# Side-chain swaps in a minibinder against trafficking protein particle complex subunit 2-like protein

Target, from Plasmodiidae: MAIKSLCYLGEDDDILFFYSTEKSDELSSRFSVFAALDNLKKLTQSSEKKTEPYVGCIGVNLSLFSAYKNYAYVVKAIGLKIILTLDDSKNKYTDDMLKSIFLKLHQIYVDAVCNPFYADRLESDAFAKKIKKLIETS

Starting minibinder, 64 residues: NDLEGMSPSERRFEINRRIMIPVALGFLAKHRAELANSSSRRTRARLIRKLDVAERLLAWLRSQ

Predicted structure:
């Protein structure tokens, strides 16, 4: 499976939600996200990138088994960052496919945080199920 | 020498582990220096979270 992890980050790089397709990779995936964030800041300080949330590839990190590529989507108005980590050796996704996945991830986030009936928002089983289903069907 | 007799997957894991250790050490050094120079409570909290993950990863890598 090409998708290794998904991370929602808020302001101050606070991890709002983290999903790993393999638990054995979770720690290295969390590190990979933090290692990539400095490069993301550099890329989003470019004046051209401010208007489009999809940033694209923000770096390559070594995993224990393969090379991983980190892809970012930034919604600056609400302080949201979404990072997908892909196993580069198994990557089947084009930029257009990744944009589509990020748009769905963004909508799932909006539905969760703007719904007054969600008690635990991003911490709910319903949210985790939606994320897991999206990753498994992508 | 010590890679001798490993399967291809075991060898890849070990080589990658050995590369990741100095990467984690460099990350720690950079963010520890930034923490030492920061007085902002928010910035310090963010750095501590990053350092915690990197310290745990380094310990795990060394235990393998």
């Amino acid at each position: 499976m090409a998708i290794k992890s998904l991370c929602y980050l808020g302001e101050d790089d606070d991890i709002l939600f983290f999903y790993s397709t393999e638990k054995s990779d979770e720690l290295s995936s969390r590190f990979s996200v933090f290692a990539a964030l400095d490069n993301l800041k550099k890329l989003t300080q470019s004046s051209e990138k401010k208007t489009e949330p999809y940033v694209g590839c923000i770096g390559v990190n070594l995993s224990l088994f393969s090379a991983y590529k980190n892809y970012a989507y930034v919604v600056k108005a609400i302080g949201l960052k979404i990072i997908l980590t892909l196993d580069d050796s198994k990557n089947k996704y084009t930029d257009d496919m990744l944009k589509s996945i990020f748009l769905k991830l963004h909508q799932i986030y909006v539905d969760a945080v703007c719904n007054p009936f969600y008690a635990d928002r991003l911490e709910s089983d319903a949210f985790a199920k939606k994320i897991k289903k999206l990753i498994e069907t992508s | 020498n010590d890679l001798e007799g490993m399967s291809p997957s075991e060898r890849r894991f070990e080589i990658n582990r050995r590369i990741m250790i100095p990467v984690a050490l460099g990350f720690l050094a950079k963010h520890r220096a930034e923490l030492a120079n920061s007085s902002s409570r928010r910035t310090r909290a963010r750095l501590i979270r990053k350092l915690d993950v990197a310290e745990r990863l380094l310990a795990w890598l060394r235990s393998q």

The target site combines a helical face (Leu27, Arg30, Phe31, Phe34, Ala35, Asp38), a mostly hydrophobic stretch from Leu62 to Phe65, and an acidic run from Asp12 to Asp14. Two binder helices lie across it.

All structures and binding outcomes here are predictions, with no measurements behind them. Each mutant is built from and compared with the incumbent, the best design so far.

## Lys30 to Arg and Lys50 to Phe

Binder Lys30 forms a salt bridge with target Asp38, while Lys50 pairs with target Asp13 and rests against Phe34. Once both swaps are made, the predicted interaction is undermined, and the starting design stays. No reliable pose emerges. Losing the charge at position 50 may contribute, but the two effects cannot be separated.

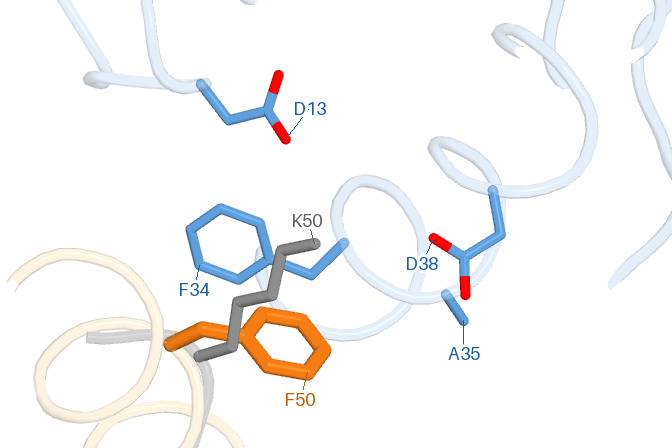
Lys50 to Phe overlaid on the earlier pose, with the old side chain gray, the new one orange, and target Asp13, Phe34, Ala35 and Asp38 blue. Here and below, any dashes link polar atoms that lie close in one sampled model; the text counts only contacts that most of the models share.

## Arg46 to Glu

On the binder's second helix, Arg46 touches target Asp12 and Asp13, close to the like-charged Lys41. After the swap, the binder is expected to hold on far more loosely than the incumbent does. Its placement is uncertain. Repulsion from the aspartates probably outweighs any attraction to the lysine.

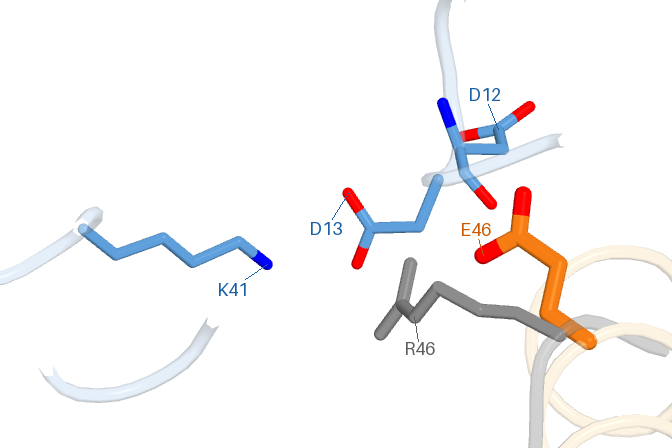
Arg46 to Glu overlaid on the earlier pose, with target Asp12, Asp13 and Lys41.

## Phe27 to Tyr

Phe27, on the binder's first helix, sits against target Phe31, Phe34 and Ala35. The swap is predicted to reduce affinity. No dependable pose results, but the added hydroxyl may be costly to bury in this nonpolar patch.

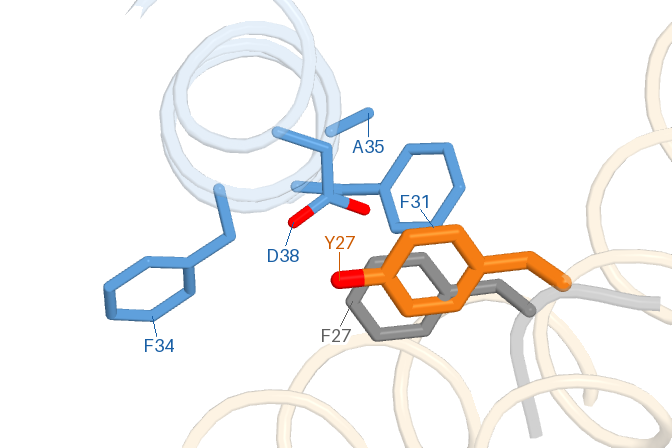
Phe27 to Tyr, with target Phe31, Phe34, Ala35 and Asp38.

## Phe13 to Val and Val23 to Trp

Binder Phe13 contacts target Leu64 and Phe65, and Val23 meets target Phe31. This mutant's computed affinity is far lower than the incumbent's, and its position is unresolved. Tryptophan may crowd target Phe31, though the smaller side chain at position 13 could also matter.

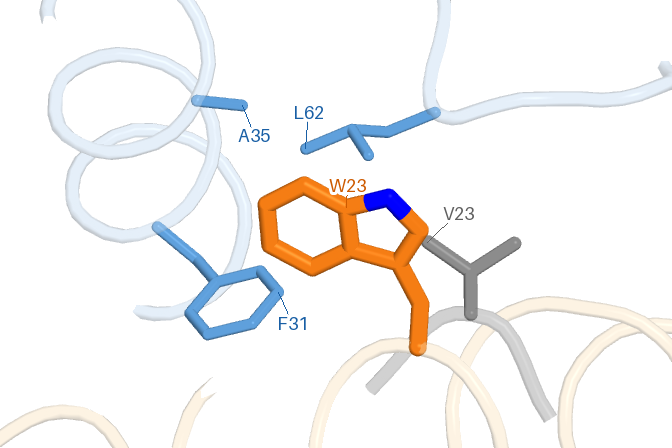
Val23 to Trp, with target Phe31, Ala35 and Leu62.

## Phe13 to Arg

Here binder Phe13, the ring against target Leu64 and Phe65, changes alone. Once the swap is made, the modelled interaction is greatly strengthened, and this mutant becomes the incumbent. Arg13 still touches target Leu64, and binder Arg17 joins it there. Arginine's long stem may preserve packing while its charge suits an aspartate-rich site, although Arg13 shows no salt bridge.

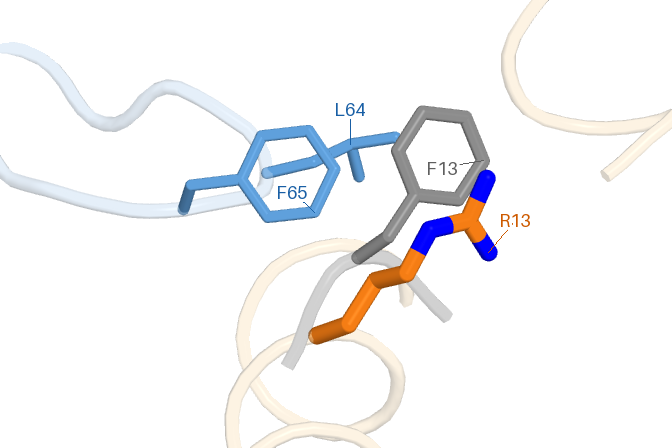
Phe13 to Arg, with target Leu64 and Phe65.

## Ala24 to Leu

Binder Ala24 only grazes target Phe31. After the swap, the binder is predicted to hold on about as tightly as the incumbent, which stays. Leu24 reaches target Phe31 properly, but binder Arg46 loses its packing against target Asp12, so gain and loss may cancel.

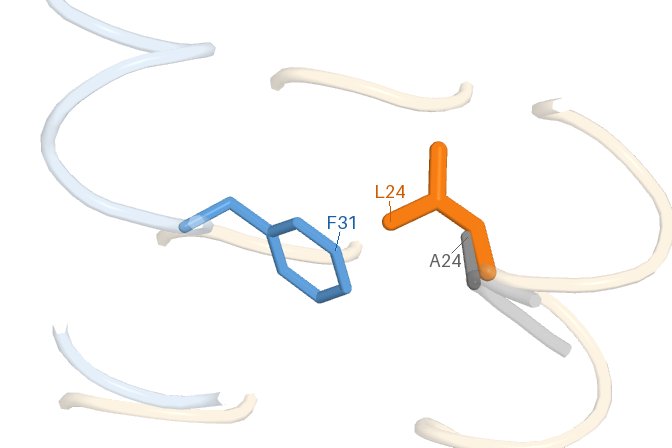
Ala24 to Leu, with target Phe31.

## Arg12 to Val and Val53 to Phe

Binder Arg12 brushes target Leu64 and Phe65, while Val53 nestles among target Arg30, Phe31 and Phe34. The pair is predicted to reduce affinity sharply, and gives no trustworthy pose. A ring may be too large for the space around position 53, but the swap at 12 also removes a positive charge.

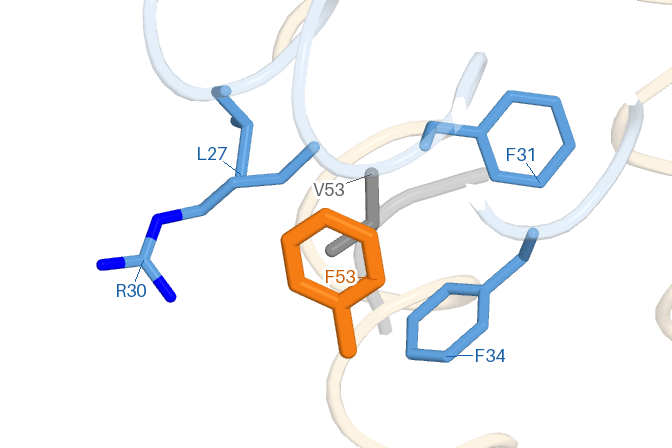
Val53 to Phe, with target Leu27, Arg30, Phe31 and Phe34.

## Lys50 to Arg

In the incumbent, Lys50 lies against target Phe34 without its original salt bridge. The mutant's computed affinity is similar, and the swap is not kept. Arg50 retains that packing and pairs with target Asp13, while binder Arg46 stops packing against target Asp12 and Asp13. The arginines may simply trade contacts.

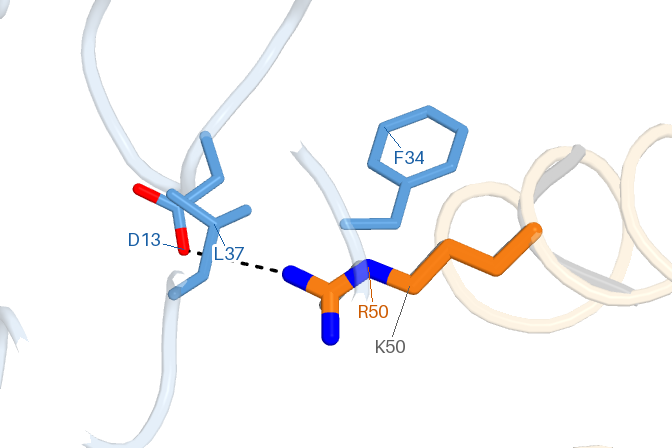
Lys50 to Arg, with target Asp13, Phe34 and Leu37.

## Arg13 to Asp

Binder Arg13 leans on target Leu64. Once its charge is reversed, the predicted interaction is severely undermined, with no settled pose. Short, negative aspartate probably covers the leucine poorly and is less welcome at an acidic site.

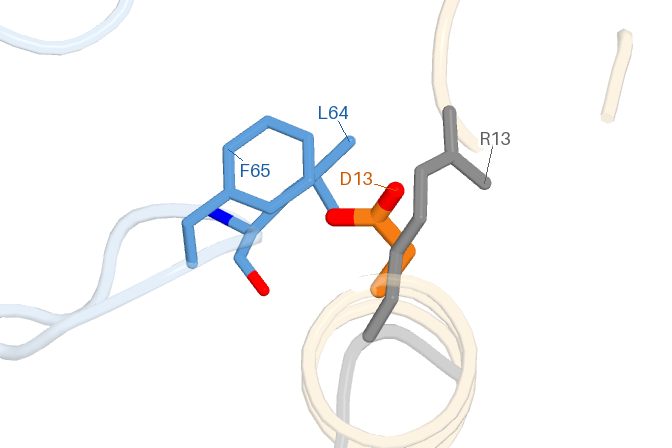
Arg13 to Asp overlaid on the earlier pose, with target Leu64 and Phe65.

## Lys50 to Phe

Binder Lys50, beside target Phe34, now becomes aromatic with no accompanying swap. The binder is expected to hold on far more loosely than the incumbent does. Phe50 touches target Phe34 and Leu37, while binder Arg46 loses packing with target Asp12. Despite the added hydrophobic contact, a position bordering the acidic run seems to need a polar tip.

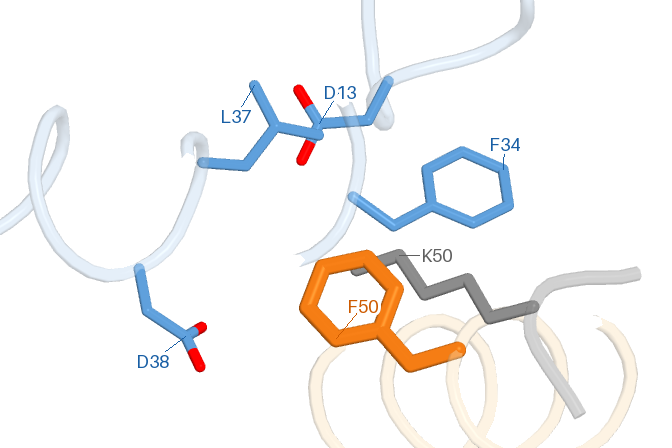
Lys50 to Phe, with target Asp13, Phe34, Leu37 and Asp38.

## His31 to Asn and Lys50 to Gln

Binder His31 has marginal contact with target Asp38, and Lys50 rests on target Phe34. The swaps are predicted to preserve affinity, and the incumbent stays. Asn31 makes no lasting contact, Gln50 keeps the packing against target Phe34, and binder Arg46 again loses packing with target Asp12. A positive charge at position 50 appears dispensable.

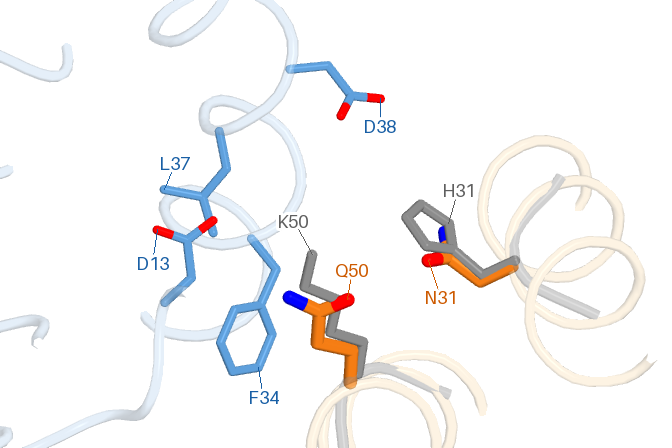
His31 to Asn and Lys50 to Gln, with target Asp13, Phe34, Leu37 and Asp38.

## Arg17 to Met and Ile19 to Leu

Binder Arg17 and Ile19 touch target Leu64 and Leu62, respectively. This mutant's computed affinity is far lower. Both new residues keep those partners, and binder Arg12 and Leu57 gain contacts with target Phe65 and Ser28, respectively. However, binder Arg13 leaves target Leu64, and binder Met20 leaves target Leu62 and Ser63. This disturbed packing or the lost charge could be responsible, and neither swap is isolated.

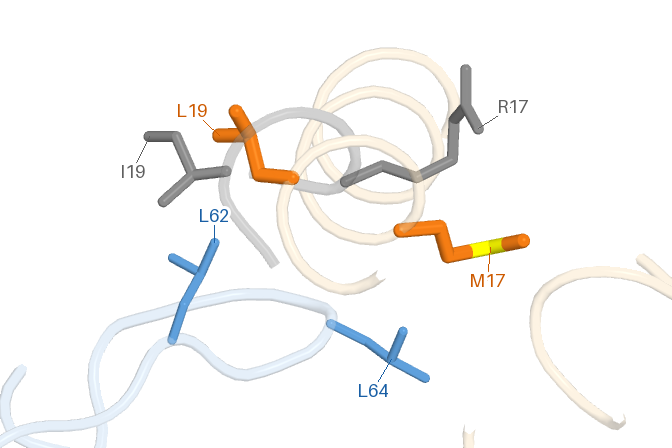
Arg17 to Met and Ile19 to Leu, with target Leu62 and Leu64.

## Arg12 to Met and Arg56 to Trp

Binder Arg12 skims target Leu64 and Phe65, and Arg56 lies against target Leu27. Once both are replaced, the modelled interaction is greatly weakened, and the binder cannot be placed reliably. Removing two positive charges may hurt, as may the bulk of tryptophan.

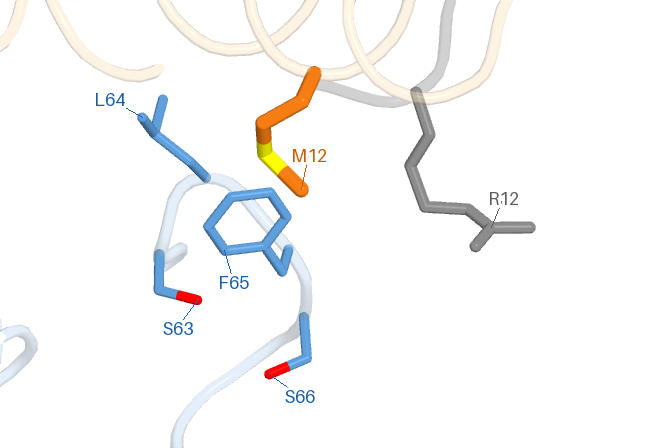
Arg12 to Met overlaid on the earlier pose, with target Ser63, Leu64, Phe65 and Ser66.

## Gln64 to Tyr

Gln64, the binder's last residue, scarcely reaches target Leu64. After the swap, the binder is predicted to hold on much more loosely. No clear pose emerges, and the slight original contact does not explain so large a loss.

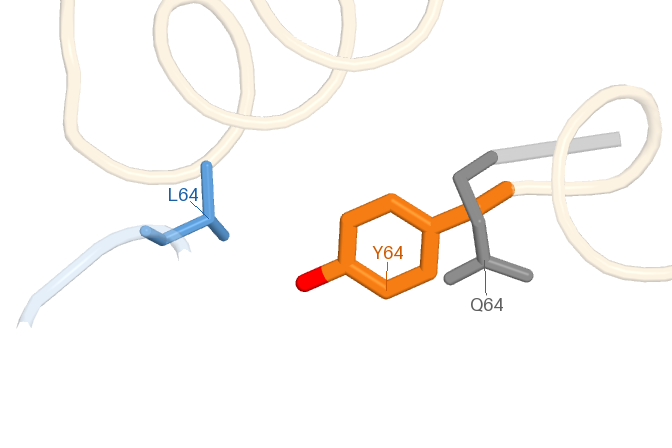
Gln64 to Tyr, with target Leu64.

## Phe27 to Met and Lys50 to Tyr

Binder Phe27 covers target Phe31, Phe34 and Ala35, sharing Phe34 with binder Lys50. The swaps are predicted to reduce affinity greatly, leaving the pose uncertain. The result fits position 50 disfavoring aromatic rings, but losing the ring at 27 may also count.

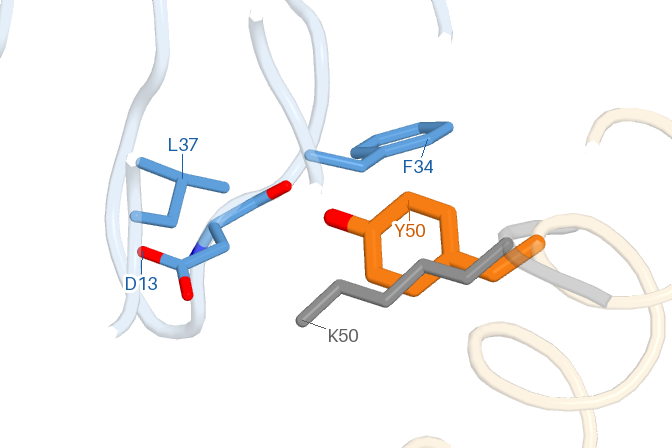
Lys50 to Tyr overlaid on the earlier pose, with target Asp13, Phe34 and Leu37.

## Ile48 to Arg and Lys50 to Gln

On the binder's second helix, Ile48 has no consistent target contact, and Lys50 meets target Phe34. Computed affinity is higher, and both swaps join Arg13 in the new incumbent. Gln50 stays against target Phe34, Arg48 finds no steady partner, and binder Arg46 loses packing with target Asp12, so the contacts do not explain the gain. Gln50 brings no benefit when paired with Asn31, which hints at a charge or surface effect from Arg48, but neither swap is tested alone.

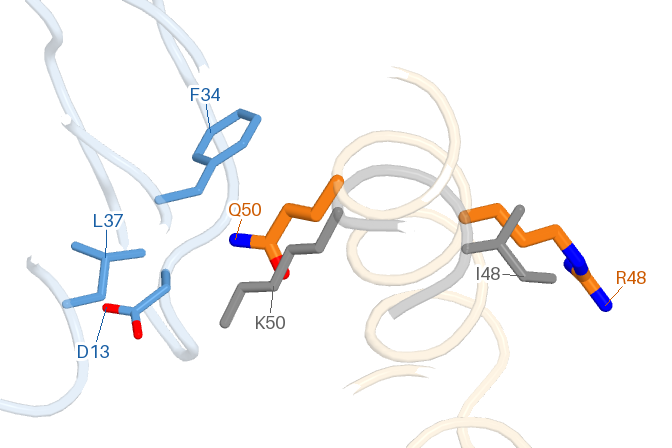
Ile48 to Arg and Lys50 to Gln, with target Asp13, Phe34 and Leu37.

## Lys30 to Phe

Binder Lys30 forms a salt bridge with target Asp38. Once the swap is made, the predicted interaction is badly undermined, and no credible pose remains. Phenylalanine cannot pair with a carboxylate, which likely accounts for the loss.

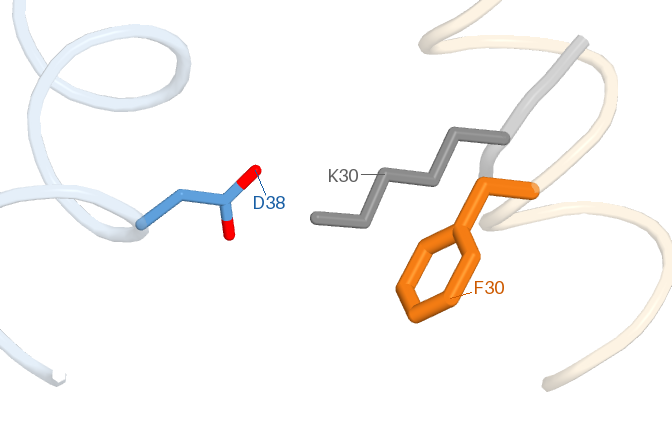
Lys30 to Phe, with target Asp38.

## Asn16 to Ala

Binder Asn16 touches target Leu62 and Leu64 and hydrogen-bonds to the backbone of Ser63 and Leu64. After the swap, the binder is expected to hold on far more loosely. Ala16 keeps only the contact with target Leu64. Its methyl group cannot make the hydrogen bonds, which probably anchor this loop.

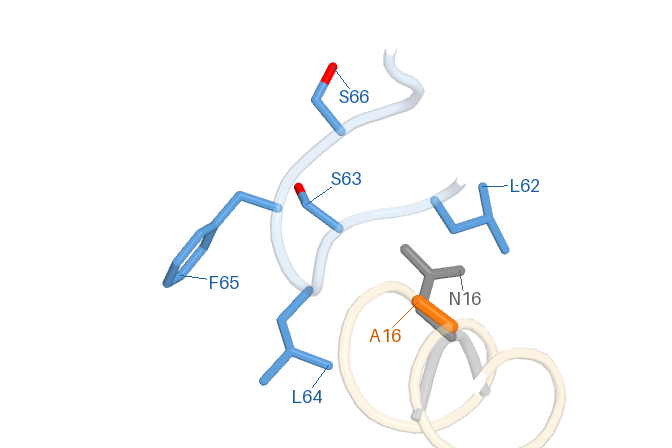
Asn16 to Ala, with target Leu62 through Ser66.

## Leu57 to Pro

Binder Leu57 fits against target Leu27 and Phe31. The swap is predicted to reduce affinity steeply. The binder adopts a different pose, with Pro57 against target Glu26, Leu27 and Arg30. Proline lacks a backbone amide hydrogen, so it probably distorts the second helix as well as removing leucine's packing.

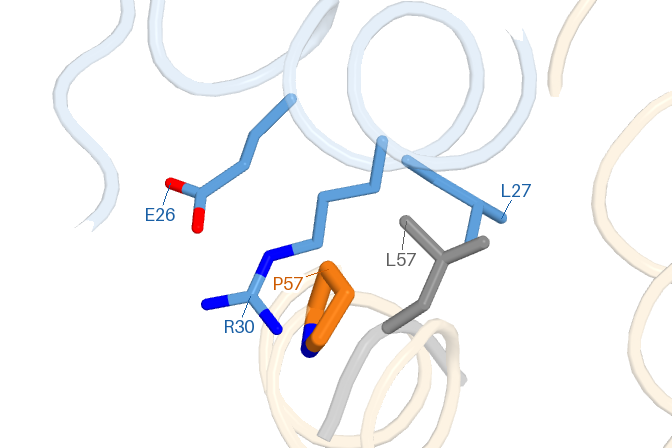
Leu57 to Pro, with the old binder overlaid on the new pose beside target Glu26, Leu27 and Arg30.

## The final design

The best design carries Phe13 to Arg, Ile48 to Arg and Lys50 to Gln. It is predicted to bind far better than the start, with a confidently modelled interface.

Final sequence: NDLEGMSPSERRREINRRIMIPVALGFLAKHRAELANSSSRRTRARLRRQLDVAERLLAWLRSQ

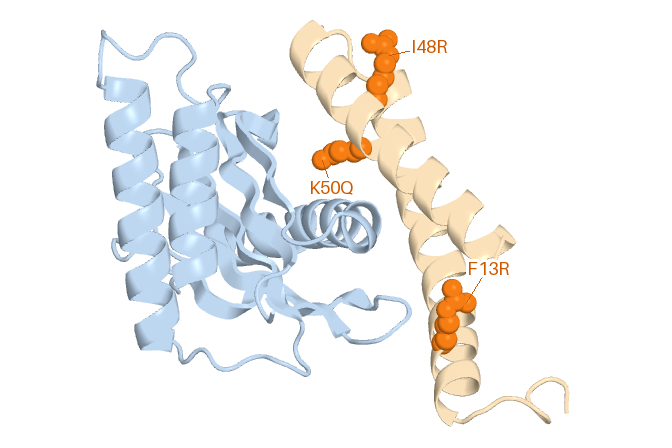
The final complex, with the target pale blue, the binder pale orange, and side chains that differ from the start as orange spheres.

## What this target wants from a binder

On the target's helical face, the predictions favor a closely fitted hydrophobic set: binder Val23, Phe27, Val53, Ala54 and Leu57, gathered around target Phe31. They disfavor a hydroxyl at 27 and proline at 57. Large rings at 23 and 53 look risky too, though each is seen only in a double mutant.

Along target Leu62 to Phe65, they favor binder Asn16 for its backbone hydrogen bonds, with packing from binder Arg17, Ile19, Met20, Trp60 and Leu61. At binder position 13, arginine is strongly preferred to phenylalanine or aspartate.

Opposite the target's aspartates, the favored design places positive side chains: Lys30 by target Asp38, Arg46 by target Asp12 and Asp13, and Arg42 and Arg49 by target Asp14. Binder position 50 accepts a flexible side chain with a polar tip, whether lysine, arginine or glutamine. The predictions argue against acids at binder positions 13 and 46, and against aromatic rings at 30 and 50, even where a ring adds contact.